Tuning an antibody against RlpA

The starting design is an antibody Fv whose heavy and light chains sit across a loop-rich surface of the probable endolytic peptidoglycan transglycosylase RlpA from a Marinimicrobia bacterium.

Target: MVYKGISSYYGPKFHGKLTANGEIFDMYGVTAAHKEFPFNTVTRVTNENNGKSLIIRINDRGPYVGDRILDCSFGAAKKLGFVSEGTAPVKIEILEWGDGEYMHHD

Starting design: VH: EVQLVESGGGLVQPGGSLRLSCAASGFTISDYSMNWVRQAPGKGLEWVSYIHAKSGVTYYADSVKGRFTISRDNAKNSLYLQMNSLRAEDTAVYYCARNPFDLFTMTMDWDGGYWGQGTLVTVSS VL: DIVMTQSPLSLPVTPGEPASISCRSSQSLLNLSGDNLLDWYLQKPGQSPQLLIYLASNRASGVPDRFSGSGSGTDFTLKISRVEAEDVGVYYCMQHLRGYTFGQGTRLEIK

Here is the predicted structure of the unmutated complex.
């Protein structure tokens, strides 16, 4: 299960806000948003410009605007080496489909 | 042309079981996440269950957890809802609905969220 | 769980006049990418629901310009600038941030 497209990242102004699955977003963590993958899906993401790879867990929804397939944490973008570019072409490999569980914060 | 046709509804006693079917045509069912949504007579819409396209991961509303099971048969291009331990409050028209996200193209087709015409389940003694 | 509350539940309207339907969520529907995961559906008499508005403000294909959506976070509004006879039915908001939850519905009728 391999998917290709453009990734971006979201950053410090969202730090401490809730993700779609109800987690507190840690911008230094290693997480990402996807439009439809079950929450807690584990992926291997490769930056195709530089060959760097990272294991990233899906804990959020989106992005729905533009042609992007992934929106990752700042920490993930830093480890993948595309912070200065803002976006990168990525390959996404599914390592394990998530359970879809979410946390309630009332 | 995309079509979703539900069947298997009917009258059943409380505590009984019923299996609903949804025959899909015009698309491959494993390419789309699928839902069951119900509507009690004279009432609003209530989401019931979801199955993810490729993974087959399932979710359920709290009101049906442990009693209902969503499944699909890719060879028959069909979605199912097994309903056990039925209660009067399960009386509703049950709709089969396609999620608008196309997992093959990785895009939202907001016009691609199709619904069937529904099948009536009546739980009454 | 996210609770969706619509008002009014019944909305009689004179043809040609505007209509407005409110939808409130118990939690923000704004994701970290800046999208509001709130859609509007219309169920016409005897029909299955159909999508009107997606992501709070975008009209689905074929939906007339008299329909518009607005709002963000927890408060959303569907407006019809000039109600026509074909607009009769029940309007539902629906969140899809975590699972799926519909509002109670707003029945729009011509008086």
């Amino acid at each position: 299960m391999v998917y290709k497209g453009i990734s971006s990242y979201y950053g410090p102004k969202f730090h401490g806000k809730l993700t779609a699955n109800g987690e507190i977003f840690d911008m230094y963590g290693v997480t990402a948003a996807h439009k439809e993958f079950p929450f807690n899906t584990v992926t291997r993401v490769t930056n195709e410009n530089n060959g760097k790879s990272l294991i990233i867990r899906i804990n959020d929804r989106g992005p729905y605007v533009g042609d992007r397939i992934l929106d990752c944490s700042f920490g993930a973008a830093k480890k993948l080496g595309f912070v200065s570019e803002g976006t990168a072409p990525v390959k996404i490999e599914i390592l394990e489909w998530g359970d879809g569980e979410y946390m309630h914060h009332d | 042309e995309v079509q979703l046709v539900e069947s298997g509804g009917g009258l059943v006693q409380p505590g009984g079981s019923l299996r609903l079917s949804c025959a899909a045509s015009g698309f491959t069912i494993s390419d789309y996440s699928m839902n069951w949504v119900r509507q009690a007579p004279g009432k609003g819409l209530e989401w019931v269950s979801y199955i993810h396209a490729k993974s087959g991961v399932t979710y359920y509303a709290d009101s049906v957890k442990g009693r209902f099971t969503i499944s699909r048969d890719n060879a028959k291009n069909s979605l199912y809802l097994q309903m056990n331990s039925l209660r009067a409050e399960d009386t509703a028209v049950y709709y089969c609905a396609r999620n608008p996200f196309d997992l093959f193209t990785m895009t939202m087709d907001w016009d691609g969220g199709y619904w069937g015409q529904g099948t009536l389940v009546t739980v009454s003694s | 769980d996210i609770v969706m509350t619509q008002s009014p539940l019944s909305l009689p309207v004179t043809p040609g006049e505007p209509a407005s339907i409110s939808c409130r969520s118990s939690q923000s529907l704004l994701n970290l990418s800046g999208d509001n995961l709130l859609d509007w559906y219309l169920q016409k008499p005897g029909q299955s629901p159909q999508l009107l508005i997606y992501l709070a403000s975008n009209r689905a294909s074929g939906v007339p310009d008299r329909f518009s959506g607005s709002g963000s976070g927890t408060d959303f509004t569907l407006k019809i600038s000039r109600v026509e006879a074909e607009d009769v039915g029940v309007y539902y908001c629906m969140q899809h941030l975590r699972g799926y939850t519909f509002g109670q519905g707003t029945r729009l009728e011509i008086k």

Nothing here has been measured; the structures and all effects on binding are computed. Residues are numbered sequentially along each chain, without an antibody numbering scheme.

Heavy Ser33, Tyr50 and His52 hydrogen-bond to target Glu36, while CDR-H3 rests against the target's His34 to Phe37 stretch. Light Leu32 nestles among target Tyr10, Phe14 and Phe25, and light Asp35, Leu37 and Leu55 gather around target Tyr64. Each trial alters the working design, meaning the best so far.

Does light D35N/L55V give better affinity than the starting design has?

Prediction: No, far poorer affinity. Both original residues touch target Tyr64, and Asp35 hydrogen-bonds to its backbone. The altered antibody cannot be placed reliably, and neither change can be blamed individually.

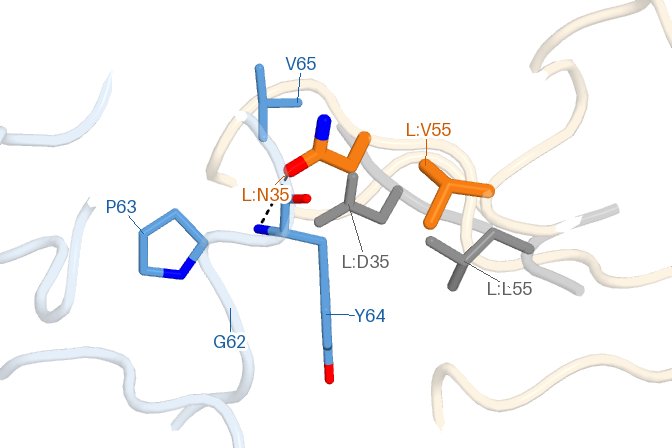
Light D35N/L55V near target Pro63, Tyr64 and Val65, with old side chains gray, new ones orange and target residues blue. Only one of the repeated predictions is pictured each time, with dashes for its possible hydrogen bonds; some don't hold up in repeat predictions, and the text doesn't count them.

Would heavy V57N with light L55F be expected to raise or lower binding?

Prediction: Lower it sharply, most likely. Heavy Val57 originally meets target Pro38, and light Leu55 meets target Tyr64. No dependable arrangement emerges afterward, so the starting design stays.

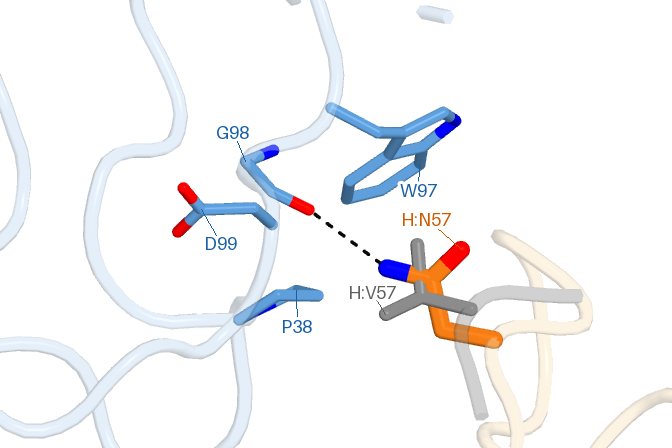
Heavy V57N near target Pro38, Trp97 and Asp99.

What's the binding outcome of heavy Y50I?

Prediction: An improvement. Isoleucine gives up tyrosine's hydrogen bond to target Glu36 and makes no lasting contact itself. However, heavy His52 trades its contact with target Trp97 for a bond to the Glu36 backbone, and heavy Leu103 reaches target Phe37. Removing the ring may let neighbors settle better. Y50I joins the working design.

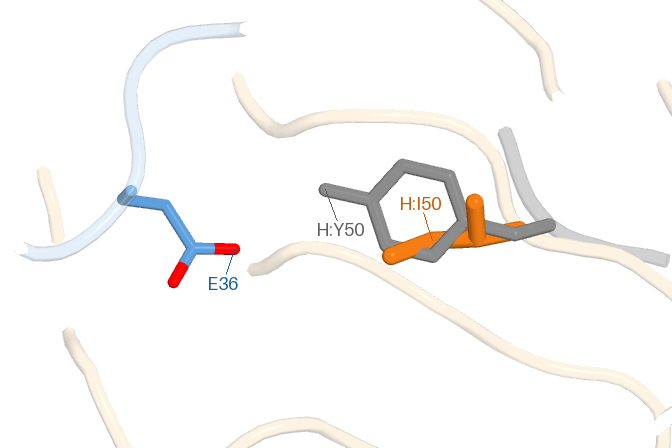
Heavy Y50I beside target Glu36.

What does light G99L do to affinity?

Prediction: Reduces it. Glycine only grazes target Tyr102, and leucine finds no stable partner. Elsewhere, contacts form with target Gly100 and Ala20, while heavy Lys54 loses target Met1. These shifts don't clearly explain the decline.

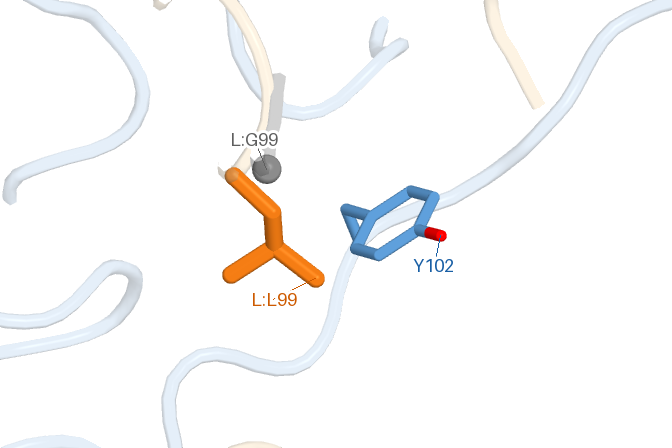
Light G99L beside target Tyr102.

Does heavy F101H give better affinity than the working design has?

Prediction: No, far poorer affinity. Phenylalanine lies against target His34, Lys35 and Glu36. Histidine adds a hydrogen bond to Glu36 and touches target Tyr64, but leaves His34. A larger, less polar ring seems to matter more here than an extra bond.

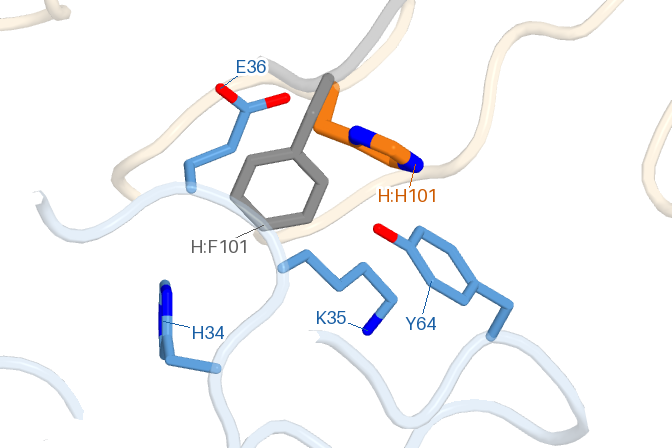
Heavy F101H among target His34, Lys35, Glu36 and Tyr64.

Would heavy V57E be expected to raise or lower binding?

Prediction: Most likely lower it, by a lot. Valine now touches target Pro38 and Asp99, and with glutamate the antibody's placement becomes uncertain. Repulsion from Asp99 is plausible, though a preference for a nonpolar side chain would also fit the earlier asparagine trial.

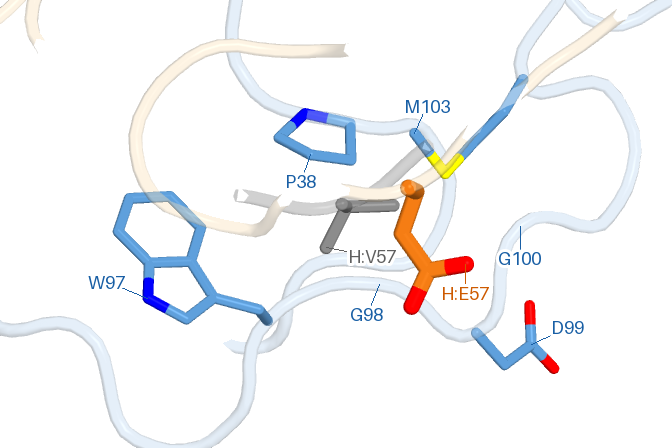
Heavy V57E near target Pro38, Trp97 and Asp99.

What's the binding outcome of heavy K54W?

Prediction: A reduction. Lysine touches target Met1 and Trp97, whereas tryptophan keeps only Met1. A slender, flexible chain may fit between them better than a rigid ring.

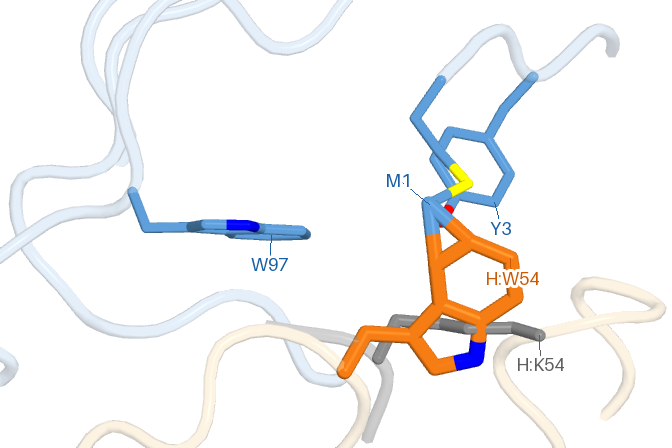
Heavy K54W near target Met1, Tyr3 and Trp97.

What does heavy S33V with light R98Y do to affinity?

Prediction: Reduces it. Heavy Val33 still touches target Glu36 but lacks serine's hydrogen-bonding hydroxyl. Light Tyr98 lies against target Asn21, Gly22 and Tyr102 without arginine's bonds to the target backbone at Thr19 and Ala20. Either loss could outweigh the contacts gained elsewhere.

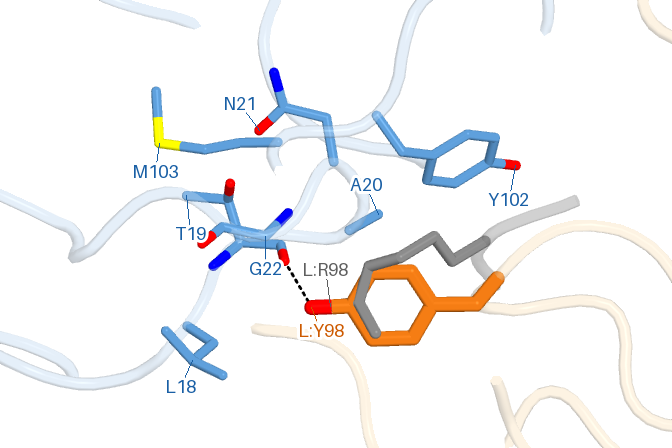
Light R98Y near target Thr19, Ala20, Asn21, Gly22 and Tyr102.

Does heavy Y59I give better affinity than the working design has?

Prediction: Yes, better affinity. Tyrosine touches target Glu101 and Tyr102, while isoleucine shifts to Gly100 and Glu101. The backbone of light Leu32 also gains a hydrogen bond to target Asp60, suggesting that the whole antibody seats better. The working design now carries heavy Y50I/Y59I.

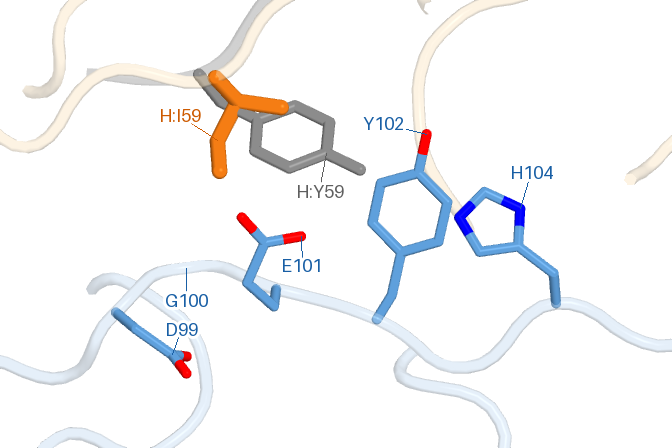
Heavy Y59I beside target Gly100, Glu101 and Tyr102.

Would light D35I be expected to raise or lower binding?

Prediction: Neither; binding likely stays about the same. Isoleucine remains against target Tyr64 without aspartate's bond to its backbone, and light Ser33 lets go of target Pro63 and Asp71. Those contacts may be dispensable, or offset by nonpolar packing. The change is not kept.

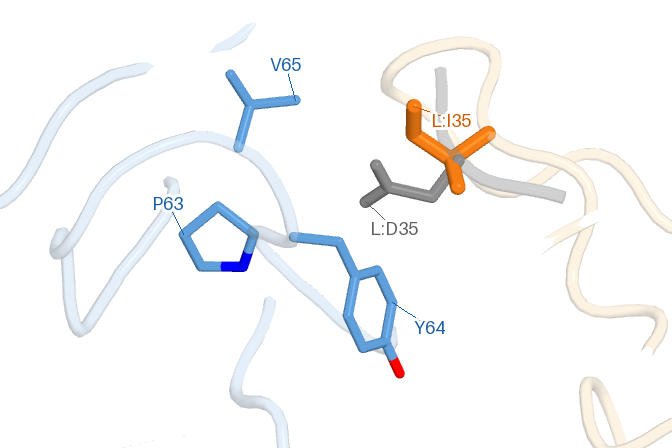
Light D35I beside target Pro63, Tyr64 and Val65.

What's the binding outcome of light N31Q/S33V?

Prediction: A large reduction. Light Gln31 keeps the bond to target Arg61's backbone and adds one to target Asp60. Light Val33 touches more of the target but loses serine's bond to its Asp71. Between them, light Leu32 loses its hold on Asp60. Extra bulk from either change may displace the loop.

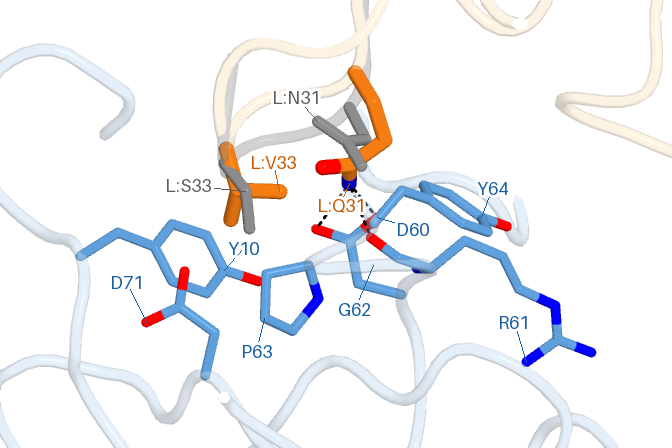
Light N31Q/S33V near target Tyr10, Asp60, Arg61, Pro63 and Asp71.

What does heavy M108Q do to affinity?

Prediction: Reduces it. Methionine rests against target Lys35 and Tyr64. Glutamine keeps Lys35 but swaps the Tyr64 packing for a bond to its backbone, while heavy His52 and Ala53 lose bonds to target Glu36. A nonpolar chain probably suits this spot beside an aromatic residue better.

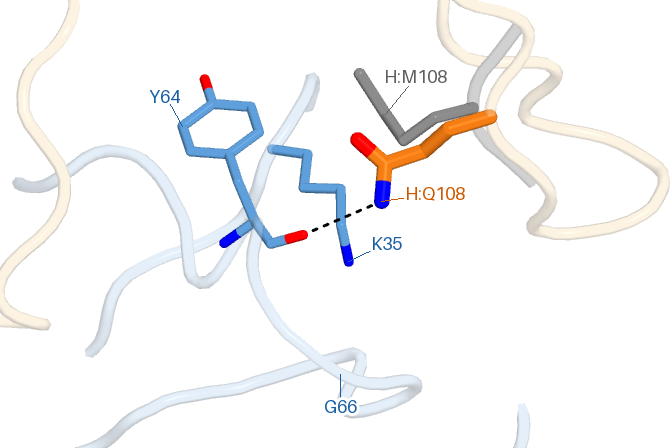
Heavy M108Q near target Lys35, Tyr64 and Gly66.

Does light S33N give better affinity than the working design has?

Prediction: No, poorer affinity. Like serine, asparagine touches target Pro63 and bonds to target Asp71. Yet light Leu32 and Asp35 lose their bonds to target Asp60 and Tyr64, respectively. The Asp60 bond also vanishes in the trial with valine here, so space may be tight.

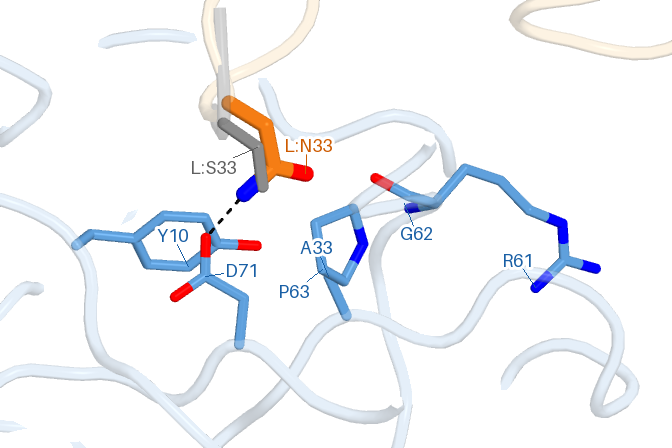
Light S33N near target Tyr10, Pro63 and Asp71.

Would heavy F101Y/M106Q be expected to raise or lower binding?

Prediction: Raise it, most likely. Heavy Tyr101 preserves phenylalanine's contacts with target His34, Lys35 and Glu36. Heavy Gln106 stays against target Tyr3, gives up methionine's contacts with target His34 and Ile69, and bonds to the backbone of target Lys4. That bond may help, but neither change is tested alone. Both are carried forward.

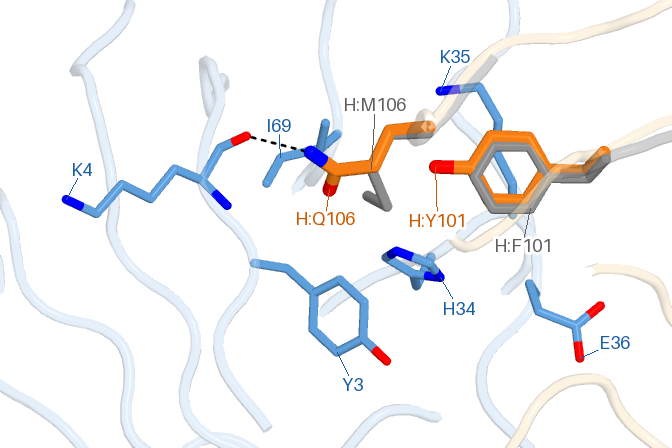
Heavy F101Y/M106Q among target Tyr3, Lys4, His34, Lys35 and Glu36.

What's the binding outcome of heavy K54L with light R98M?

Prediction: A reduction. Heavy Leu54 keeps target Met1 but loses Trp97, as tryptophan does. Light Met98 keeps target Tyr102 but cannot replace arginine's bonds to the target backbone. Bonds from heavy Ala53 to target Glu36 and from light Asp1 to target His105 also disappear. Either change could be responsible.

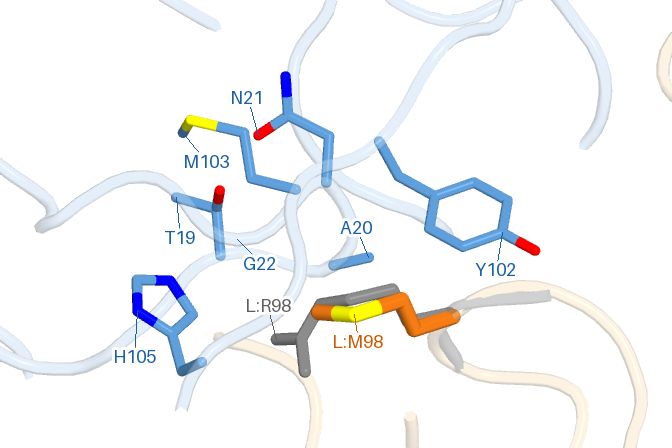
Light R98M near target Thr19, Ala20, Gly22 and Tyr102.

The best design overall carries heavy Y50I/Y59I/F101Y/M106Q with an unchanged light chain. Its interface is modelled with confidence, and it is predicted to bind far better than the start.

Final design: VH: EVQLVESGGGLVQPGGSLRLSCAASGFTISDYSMNWVRQAPGKGLEWVSIIHAKSGVTIYADSVKGRFTISRDNAKNSLYLQMNSLRAEDTAVYYCARNPYDLFTQTMDWDGGYWGQGTLVTVSS VL: DIVMTQSPLSLPVTPGEPASISCRSSQSLLNLSGDNLLDWYLQKPGQSPQLLIYLASNRASGVPDRFSGSGSGTDFTLKISRVEAEDVGVYYCMQHLRGYTFGQGTRLEIK

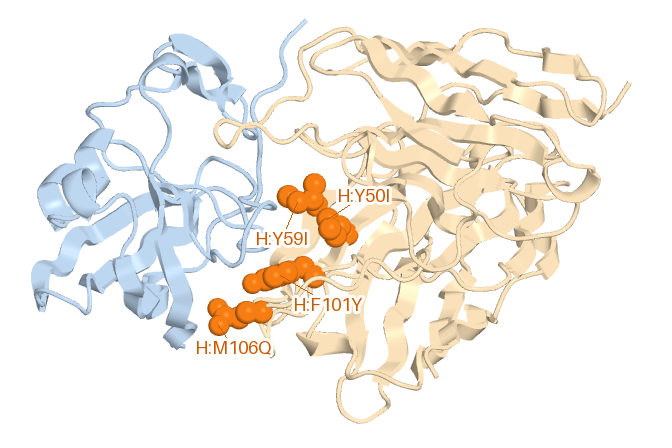
The whole final complex, with the target pale blue, the antibody pale orange and side chains that differ from the start as orange spheres.

So what does this target want? The predictions favor hydrogen bonds to target Glu36 from heavy Ser33, His52 and the Ala53 backbone, with phenylalanine or tyrosine at heavy 101 covering target His34 to Glu36. They prefer isoleucine to tyrosine at heavy 50 and 59, flexible lysine at heavy 54, and nonpolar valine and methionine at heavy 57 and 108. Glutamine suits heavy 106, at least alongside heavy Tyr101.

On the light chain, they favor Leu32 seated among the target's aromatic rings with its backbone bonded to target Asp60, a small serine at 33, and packing around target Tyr64, where light 35 accepts aspartate or isoleucine. Light Arg98 looks worth keeping for its bonds to the target backbone, though it is only replaced in paired changes.

The predictions argue against added bulk at light 33 or 99, polar replacements at heavy 57 or 108, and histidine at heavy 101. On this surface, a new hydrogen bond often fails to repay the contacts disturbed around it.